Engineer: How does an antibody grip a surface where aromatic rings lie among asparagines, exposed backbone and charges of both signs? That is the problem at this site on Evasin P672, a chemokine-binding protein from the tick Rhipicephalus pulchellus.

The target is: VCEVSEQEGVGEDNATEDEDYEDFFKPVTCYFANSTVGPLRPPNCTVVCTNNTAWWNDTKSDGGHCYSEYRPEKRTHSREIYNCTIGVCGNGTCIANHTYADCW

The starting antibody Fv is: VH: QVQLVQSGAEVKKPGASVKVSCKASGYIFTNYRINWVRQAPGQGLEWMGEILGFQGYTYYDEKFQGRVTMTRDTSISTAYMELSRLRSDDTAVYYCARKPIFIGPGFDYWGQGTTVTVSS VL: DIQMTQSPSFLSASVGDRVTITCRASQSISDELAWYQQKPEKAPKRLIYKASYLQSGVPSRFSGSGSGTEFTLTISSLQPEDFATYYCQQYYGLPRTFGQGTKLEIK

Folding the sequences together gives this model.
């Protein structure tokens, strides 16, 4: 899983210290699969995101990198590594492009 | 919303097998693993293993290897844990819990637990 | 296997007290640690994930910190409903492992 902050904003108005400023800096984390070719969406192209108060689904119907399948591939460390079939999201579903990458 | 509902309590004799079910609802079953955790009376939590919802791959704790089988049926969003050759020290509450398939935020939803009592 | 060691195993405290429970991993687990609260005859409930992220609906008196091998759960002002058993759990690797638990009782 890759922790990607979609709304990680740095307060560009550097004089402000009110409560709106704090909300502006609240980080967003979305749970992608990690891989050697970057973050991957699951087969339904929907990841779960959080900002420490709420949870929501984030769907990318077209254009997102994704995995369509995965297979266990043991590594020497305690972290589990898989071999993922890579694709690109089309109409909300992962369309395999017949490439593969390590994923975790 | 998200729910994991387990099958009812079981009373078994030593040497028998038990199969506990865990029916998931309110989320996309194949995006998650189902983990099985047990707790003997008065004891802590003991991880037994997990099954990946999409492709059905399993990993079992060494302690249970050879006695446990985890399966799932994606058409009804249900995971199963079967423990064979039961012993009295297998008496415990058995929980299912979900986790994202890849690295994620731990076990966010748990089933209500299934009490399995092994006695002669 | 990644061993998780909690301390203390047992803690007696009064309403209003600040308490801290410690969890140590036998190797680095980055921030991939969760804290659970379990009341008698109930399933565990997740309080904290990713070492320091508070689960939605959990009171702000709960907080978590740490990374690598040392982690803490803090309750800033105990309430009557906080008396329970607390577990840490690593989800960094396989097998997943729990600490042995900390039973928190009212003094």
């Amino acid at each position: 899983v890759c922790e990607v902050s979609e709304q990680e904003g740095v307060g560009e108005d550097n004089a402000t210290e009110d409560e709106d400023y704090e909300d502006f800096f609240k980080p967003v984390t979305c749970y992608f699969a990690n891989s050697t070719v970057g973050p991957l969406r699951p087969p339904n192209c929907t990841v779960v995101c959080t900002n420490n108060t709420a949870w929501w689904n984030d769907t990318k119907s077209d254009g997102g990198h994704c995995y369509s399948e995965y297979r266990p591939e043991k590594r020497t460390h305690s972290r589990e590594i898989y071999n993922c079939t890579i694709g690109v999201c089309g109409n909300g579903t992962c369309i395999a492009n017949h490439t593969y990458a390590d994923c975790w | 919303q998200v729910q994991l509902v387990q099958s009812g309590a079981e009373v078994k004799k030593p040497g028998a097998s038990v199969k506990v079910s865990c029916k998931a609802s309110g989320y996309i079953f194949t995006n998650y693993r189902i983990n099985w955790v047990r707790q003997a009376p008065g004891q802590g939590l003991e991880w037994m293993g997990e099954i990946l919802g999409f492709q059905g791959y399993t990993y079992y704790d060494e302690k249970f290897q050879g006695r446990v089988t985890m399966t799932r049926d994606t058409s009804i969003s249900t995971a199963y844990m079967e423990l064979s050759r039961l012993r009295s020290d297998d008496t415990a509450v058995y929980y299912c819990a979900r986790k994202p398939i890849f690295i994620g935020p731990g076990f966010d939803y748990w089933g209500q637990g299934t009490t399995v009592t092994v006695s002669s | 296997d990644i061993q998780m060691t909690q301390s203390p195993s047992f803690l007696s405290a009064s309403v209003g007290d600040r308490v801290t429970i410690t969890c140590r991993a036998s190797q680095s687990i980055s921030d991939e640690l969760a804290w659970y609260q379990q009341k008698p005859e109930k399933a565990p409930k997740r309080l904290i994930y990713k070492a320091s992220y508070l689960q939605s609906g959990v009171p702000s008196r709960f907080s978590g910190s740490g990374s690598g091998t040392e982690f803490t759960l803090t309750i800033s002002s105990l309430q009557p409903e906080d008396f329970a058993t607390y577990y840490c759990q690593q989800y960094y690797g396989l097998p997943r492992t729990f600490g042995q638990g900390t039973k928190l009782e009212i003094k």

Analyst: Every structure and outcome here is computed rather than measured, with binding changes reflecting how a structure prediction model scores each variant's interface. Numbering runs sequentially along each chain, and the template is the best design so far.

Engineer: What does light-chain G93D do in CDR-L3?

Analyst: The predicted effect is neutral. Glycine only grazes target S78, while aspartate forms a salt bridge with target R79. It also sits near target E80, so repulsion may cancel the attraction.

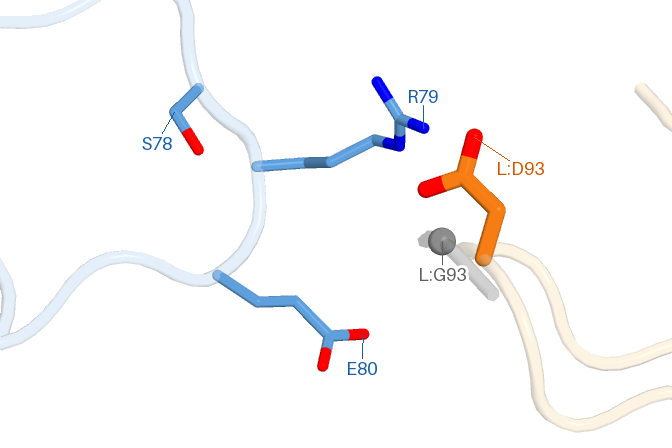
Light-chain G93D beside target S78, R79 and E80, with the old side chain gray, the new one orange and target residues blue. In every panel, a dashed line is a polar contact in that particular model; the discussion ignores those that don't recur across predictions.

Engineer: And heavy-chain Q55F, in CDR-H2?

Analyst: It scores below the template. Glutamine rests against target Y70 and hydrogen-bonds to its backbone. A phenyl ring cannot make that bond, but the variant has no reliable pose, so the cause stays open.

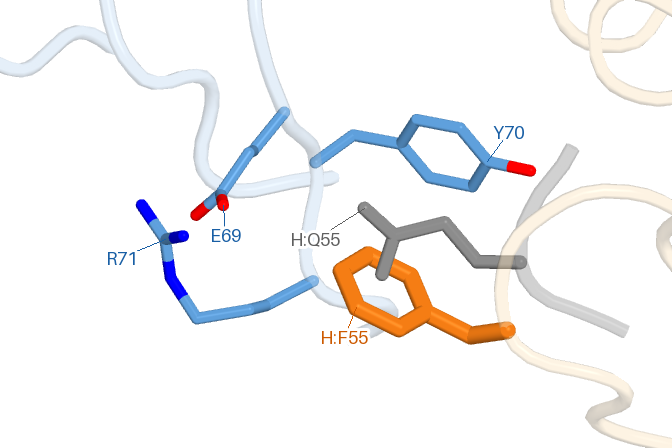
Heavy-chain Q55F with target E69, Y70 and R71.

Engineer: What about heavy-chain G104P, in CDR-H3?

Analyst: It scores about level. Glycine hardly meets target Y31. Proline restricts the backbone, but its placement here is uncertain.

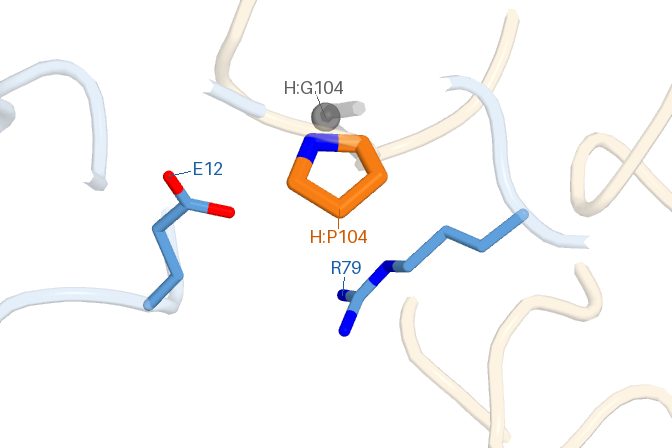
Heavy-chain G104P with target E12 and R79, the old binder laid onto the new pose.

Engineer: Suppose heavy-chain Q55G comes with light-chain K50Y, in CDR-L2?

Analyst: Together they make little predicted difference. Glycine removes the side chain that meets target Y70, and the lysine has no steady contact to lose. Without a dependable pose, I cannot tell whether one swap offsets the other.

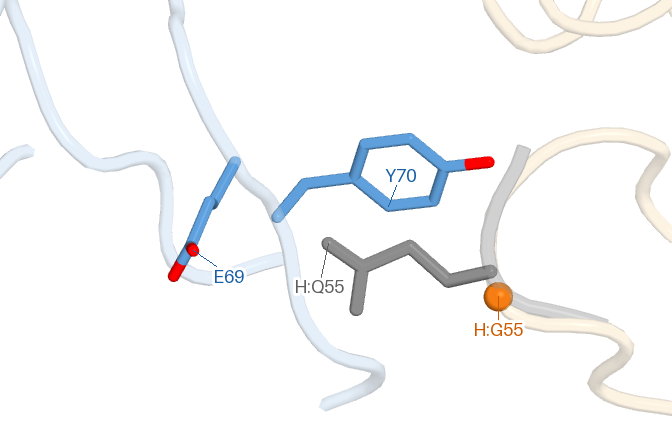
Heavy-chain Q55G beside target E69 and Y70.

Engineer: How do heavy-chain I101L and F102Y fare in CDR-H3?

Analyst: The predicted effect is negative. Heavy-chain I101 leans on target Y70, while F102 nestles among target A33, Y67, Y70, Y82, C84, C103 and W104. An added hydroxyl may suit that largely nonpolar pocket poorly, but the pose is uncertain and either swap could be responsible.

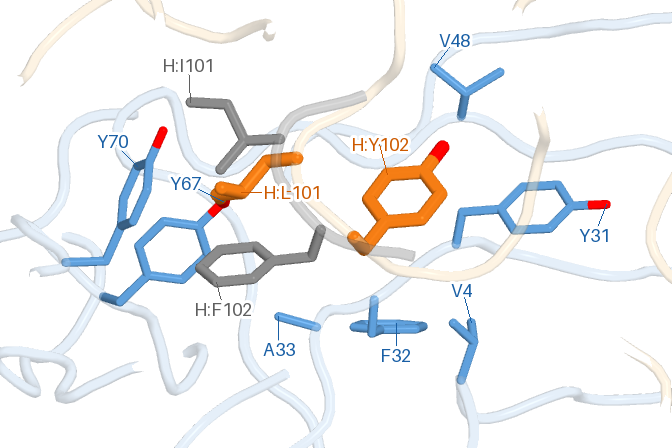
Heavy-chain I101L and F102Y with target residues including A33, Y67 and Y70.

Engineer: And heavy-chain P100L, in the same loop?

Analyst: This variant scores far above the template and replaces it. Proline makes no steady contact, whereas leucine reaches target Y31 and V48. Covering that hydrophobic strand surface probably drives the gain. Elsewhere, heavy-chain I28 and N31 pick up contacts with target T46, and heavy-chain Q55 with target E69.

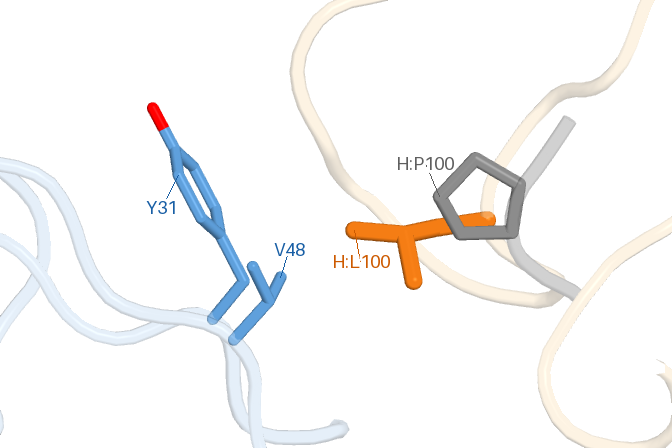
Heavy-chain P100L with target Y31 and V48.

Engineer: What follows from heavy-chain F54I in CDR-H2 plus light-chain Q55D in CDR-L2?

Analyst: The pair scores below the new template. Phenylalanine lies against target P43 and Y70, while isoleucine only brushes Y70. Light-chain position 55 scarcely reaches target W55 either way. Heavy-chain N31 also loses its bond to the target T46 backbone, but neither swap is isolated.

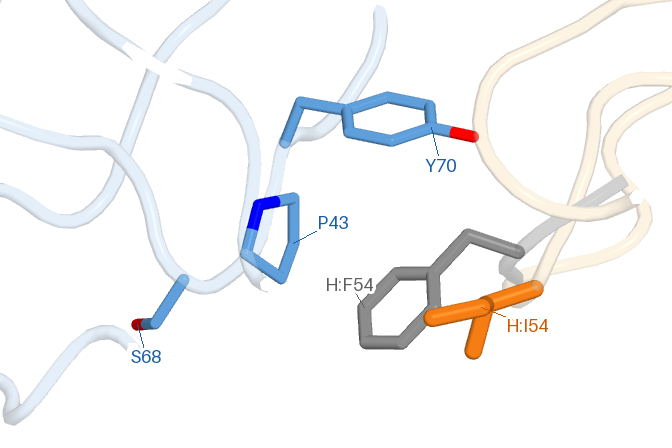
Heavy-chain F54I near target P43, S68 and Y70.

Engineer: What about heavy-chain Y32V in CDR-H1, together with heavy-chain L100N?

Analyst: The predicted effect is strongly negative. The tyrosine only skims target V48, but the leucine covers both V48 and target Y31. Polar asparagine plausibly suits that patch badly, though two swaps and an unreliable pose leave this an inference.

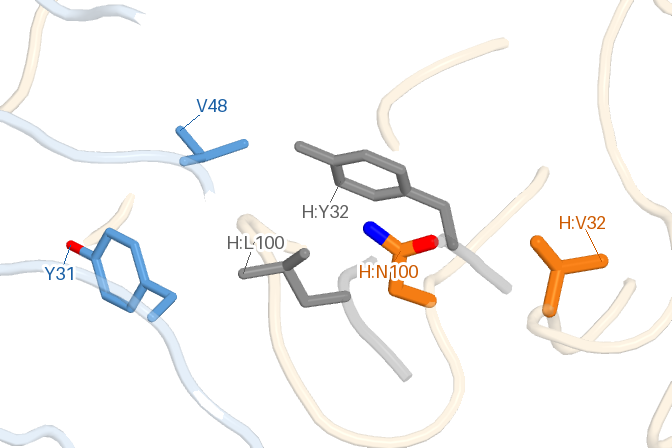
Heavy-chain Y32V and L100N with target Y31 and V48.

Engineer: And heavy-chain I28N, in CDR-H1?

Analyst: It scores below the template. Isoleucine rests on target N44 and T46, while asparagine barely reaches N44. Heavy-chain N31 loses its hydrogen bonds to both, suggesting that the isoleucine helps seat the loop.

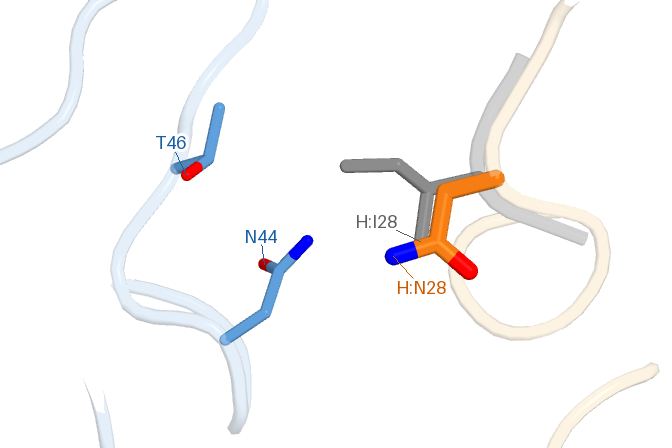
Heavy-chain I28N beside target N44 and T46.

Engineer: What does light-chain Y49K do in the framework?

Analyst: That variant scores far below the template. Lysine keeps the hydrogen bond to target N52 but loses tyrosine's packing against target W55, so the ring appears to matter. Heavy-chain CDR-H1 contacts with target P42 and N44 also disappear.

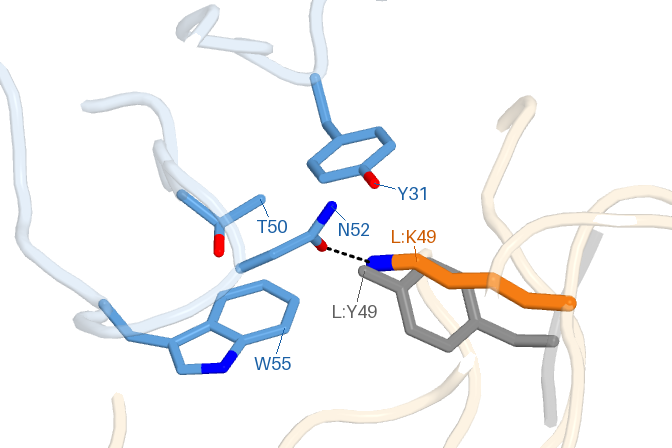
Light-chain Y49K with target Y31, T50, N52 and W55.

Engineer: Suppose light-chain G93D is paired with heavy-chain L52D, in CDR-H2?

Analyst: The predicted effect is positive, and both swaps enter the template. Leucine contacts target Y70 and Y82, while the heavy-chain aspartate stays against Y70 and adds a hydrogen bond to it. Light-chain D93 meets target S78, where glycine has no steady contact. The new bond may help, but G93D alone is neutral on a different template, so the credit stays with the pair.

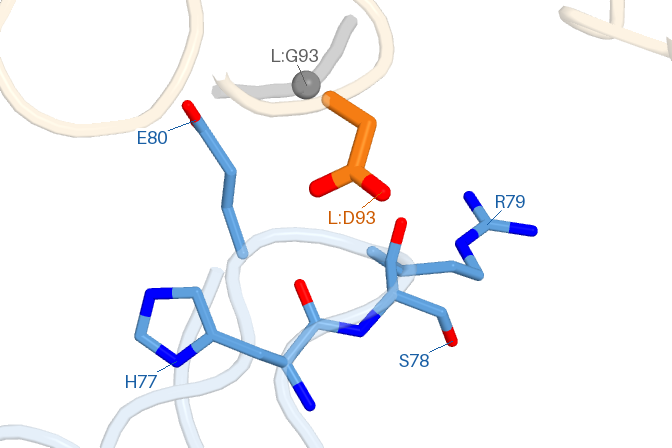
Light-chain G93D with target H77, S78, R79 and E80.

Engineer: How about heavy-chain F54V with light-chain Y53N, in CDR-L2?

Analyst: They score about even with the template. Valine gives up the ring's contacts with target P43 and S68 and only grazes Y70. The asparagine barely reaches target N52, replacing a tyrosine with no steady partner.

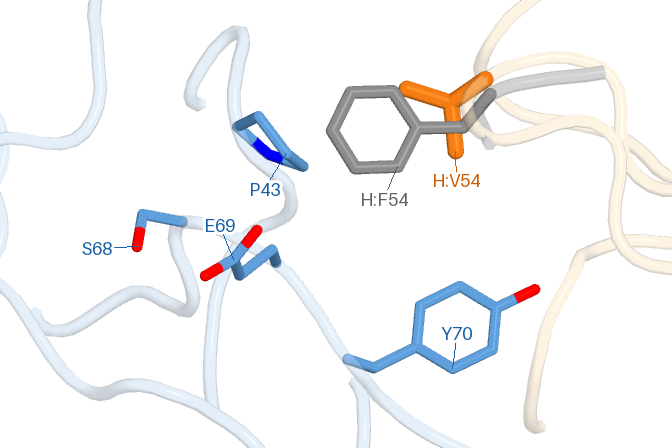
Heavy-chain F54V near target P43, S68, E69 and Y70.

Engineer: And light-chain Y53N alone?

Analyst: Again the predicted effect is neutral, so the template stands. The pose shifts, leaving asparagine just brushing target D13. This suggests that heavy-chain F54V also costs little.

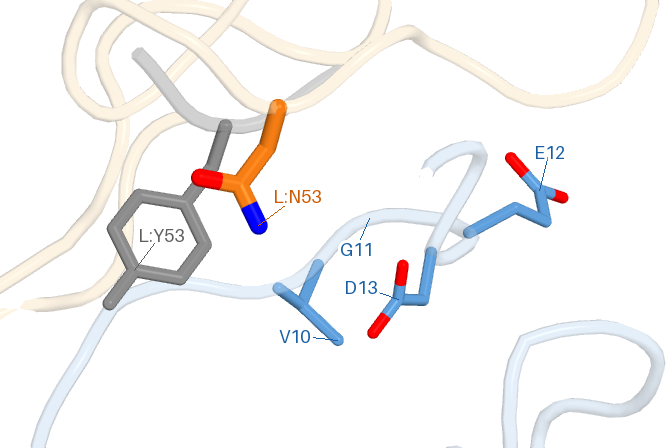
Light-chain Y53N with target V10, G11, E12 and D13.

Engineer: What about heavy-chain N31Y in CDR-H1 and I103M in CDR-H3?

Analyst: The variant scores below the template. Tyrosine retains asparagine's hydrogen bonds to target N44 and the T46 backbone, and methionine settles against target W104, which isoleucine only skims. Those contacts do not explain the drop, though heavy-chain I28 loses target T46 and heavy-chain L100 loses target V48.

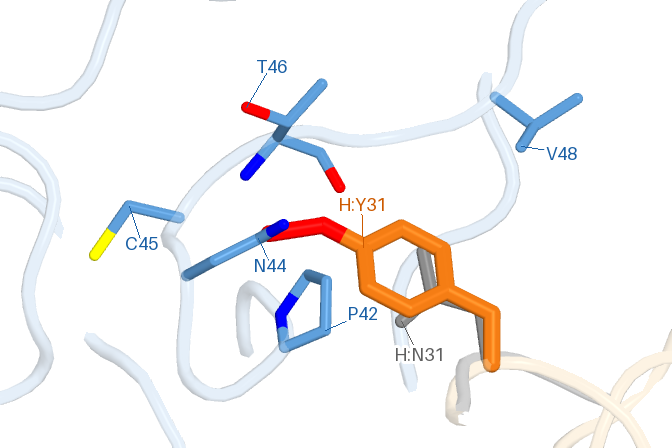
Heavy-chain N31Y with target residues including P42, N44 and T46.

Engineer: What happens with heavy-chain Q55S?

Analyst: The predicted effect is large and negative. Glutamine lies along target E69 and Y70 and bonds to the Y70 backbone, while serine hardly reaches Y70. The pose shifts, and heavy-chain Y57 loses its packing there too. Short length cannot be the whole explanation, since the earlier paired variant with glycine scores level.

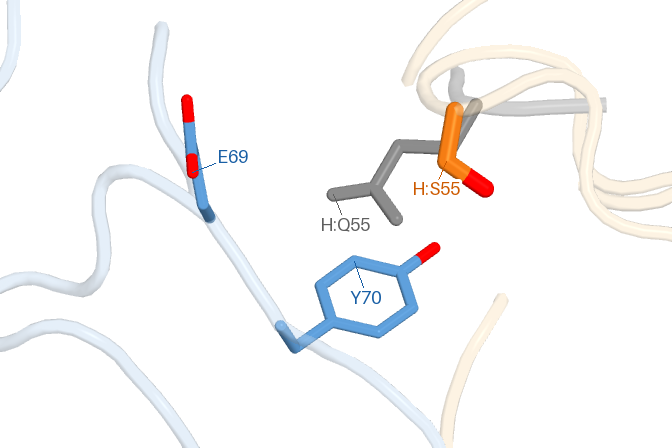
Heavy-chain Q55S beside target E69 and Y70.

Engineer: And heavy-chain E50K with Y57D, both in CDR-H2?

Analyst: Together they score below the template. Lysine removes a like-charge pairing with target E80 but forms no salt bridge. Aspartate gives up tyrosine's packing across target Y70, R71 and P72, along with its bond to the Y70 backbone. That loss may outweigh any electrostatic relief.

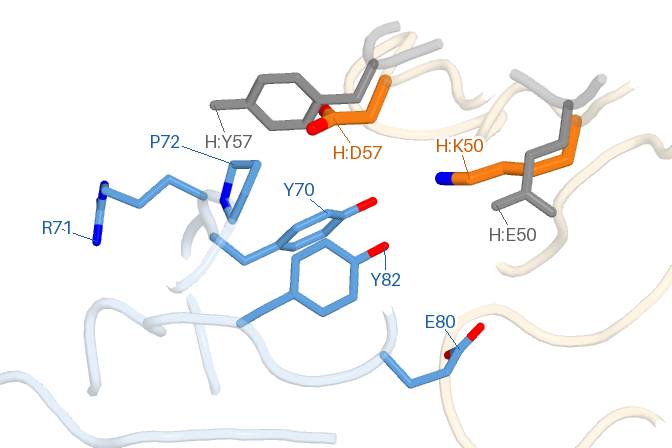
Heavy-chain E50K and Y57D with target Y70, R71, P72, E80 and Y82.

Engineer: How do heavy-chain F54L and I103Q fare?

Analyst: They score slightly above the template, and both are carried forward. Leucine keeps the contact with target P43 while letting go of S68. Where isoleucine makes only glancing contacts, glutamine hydrogen-bonds to target N34 and the F32 backbone. An amide plausibly suits that polar edge, although the small gain belongs to the pair.

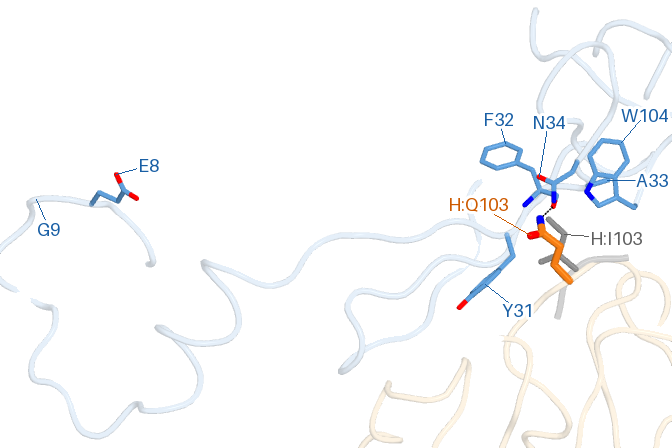
Heavy-chain I103Q with target residues including F32, N34 and W104.

Engineer: What about heavy-chain Q55K with light-chain L94Y, in CDR-L3?

Analyst: The predicted effect is strongly negative. Lysine trades the bond to the target Y70 backbone for a salt bridge with target E69. Tyrosine bonds to target E80 and Y82, but leucine's packing and backbone bond with target R79 vanish. Heavy-chain P105 and light-chain Y49 also come off target W55, so the new polar contacts may come at the expense of the wider fit.

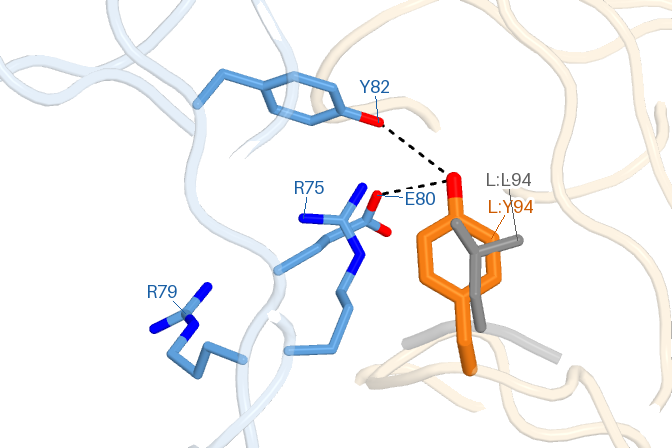
Light-chain L94Y with target R75, R79, E80 and Y82.

Engineer: And heavy-chain Q55W?

Analyst: It scores about level, so glutamine stays. Tryptophan still lies against target E69 and Y70 without the backbone hydrogen bond, which suggests that this bond is dispensable.

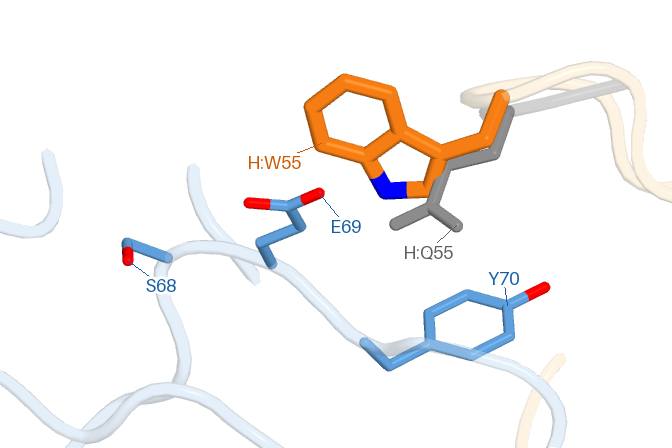
Heavy-chain Q55W beside target S68, E69 and Y70.

Engineer: Which design comes out best overall?

Analyst: The one carrying heavy-chain L52D, F54L, P100L and I103Q with light-chain G93D. It scores far above the start, and its interface is confidently predicted.

Its sequence is: VH: QVQLVQSGAEVKKPGASVKVSCKASGYIFTNYRINWVRQAPGQGLEWMGEIDGLQGYTYYDEKFQGRVTMTRDTSISTAYMELSRLRSDDTAVYYCARKLIFQGPGFDYWGQGTTVTVSS VL: DIQMTQSPSFLSASVGDRVTITCRASQSISDELAWYQQKPEKAPKRLIYKASYLQSGVPSRFSGSGSGTEFTLTISSLQPEDFATYYCQQYYDLPRTFGQGTKLEIK

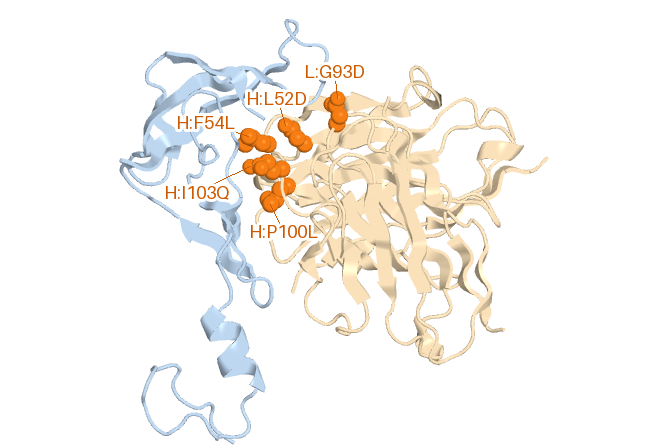
The whole final complex, with the target pale blue, the binder pale orange and side chains that differ from the start as orange spheres.

Engineer: So what does this target want from a binder?

Analyst: The predictions favor nonpolar cover for its aromatic surfaces. The clearest cases are leucine at heavy-chain 100, over target Y31 and V48, and tyrosine at light-chain 49, against target W55. Heavy-chain I28 is also favored over asparagine. Paired swaps suggest keeping heavy-chain F102 in its aromatic pocket, heavy-chain Y57 across target Y70 to P72, and light-chain L94 beside target R79.

Around that core, they favor polar groups with hydrogen-bond partners, again on paired evidence: heavy-chain D52 with target Y70, heavy-chain Q103 with target F32 and N34, and light-chain D93 with the target's S78 to E80 loop. Heavy-chain 55 accepts glutamine or tryptophan, while heavy-chain 54 and light-chain 53 allow some variation.

They disfavor serine or phenylalanine at heavy-chain 55, polar replacements that uncover the hydrophobic patches, and salt bridges gained at the cost of existing packing.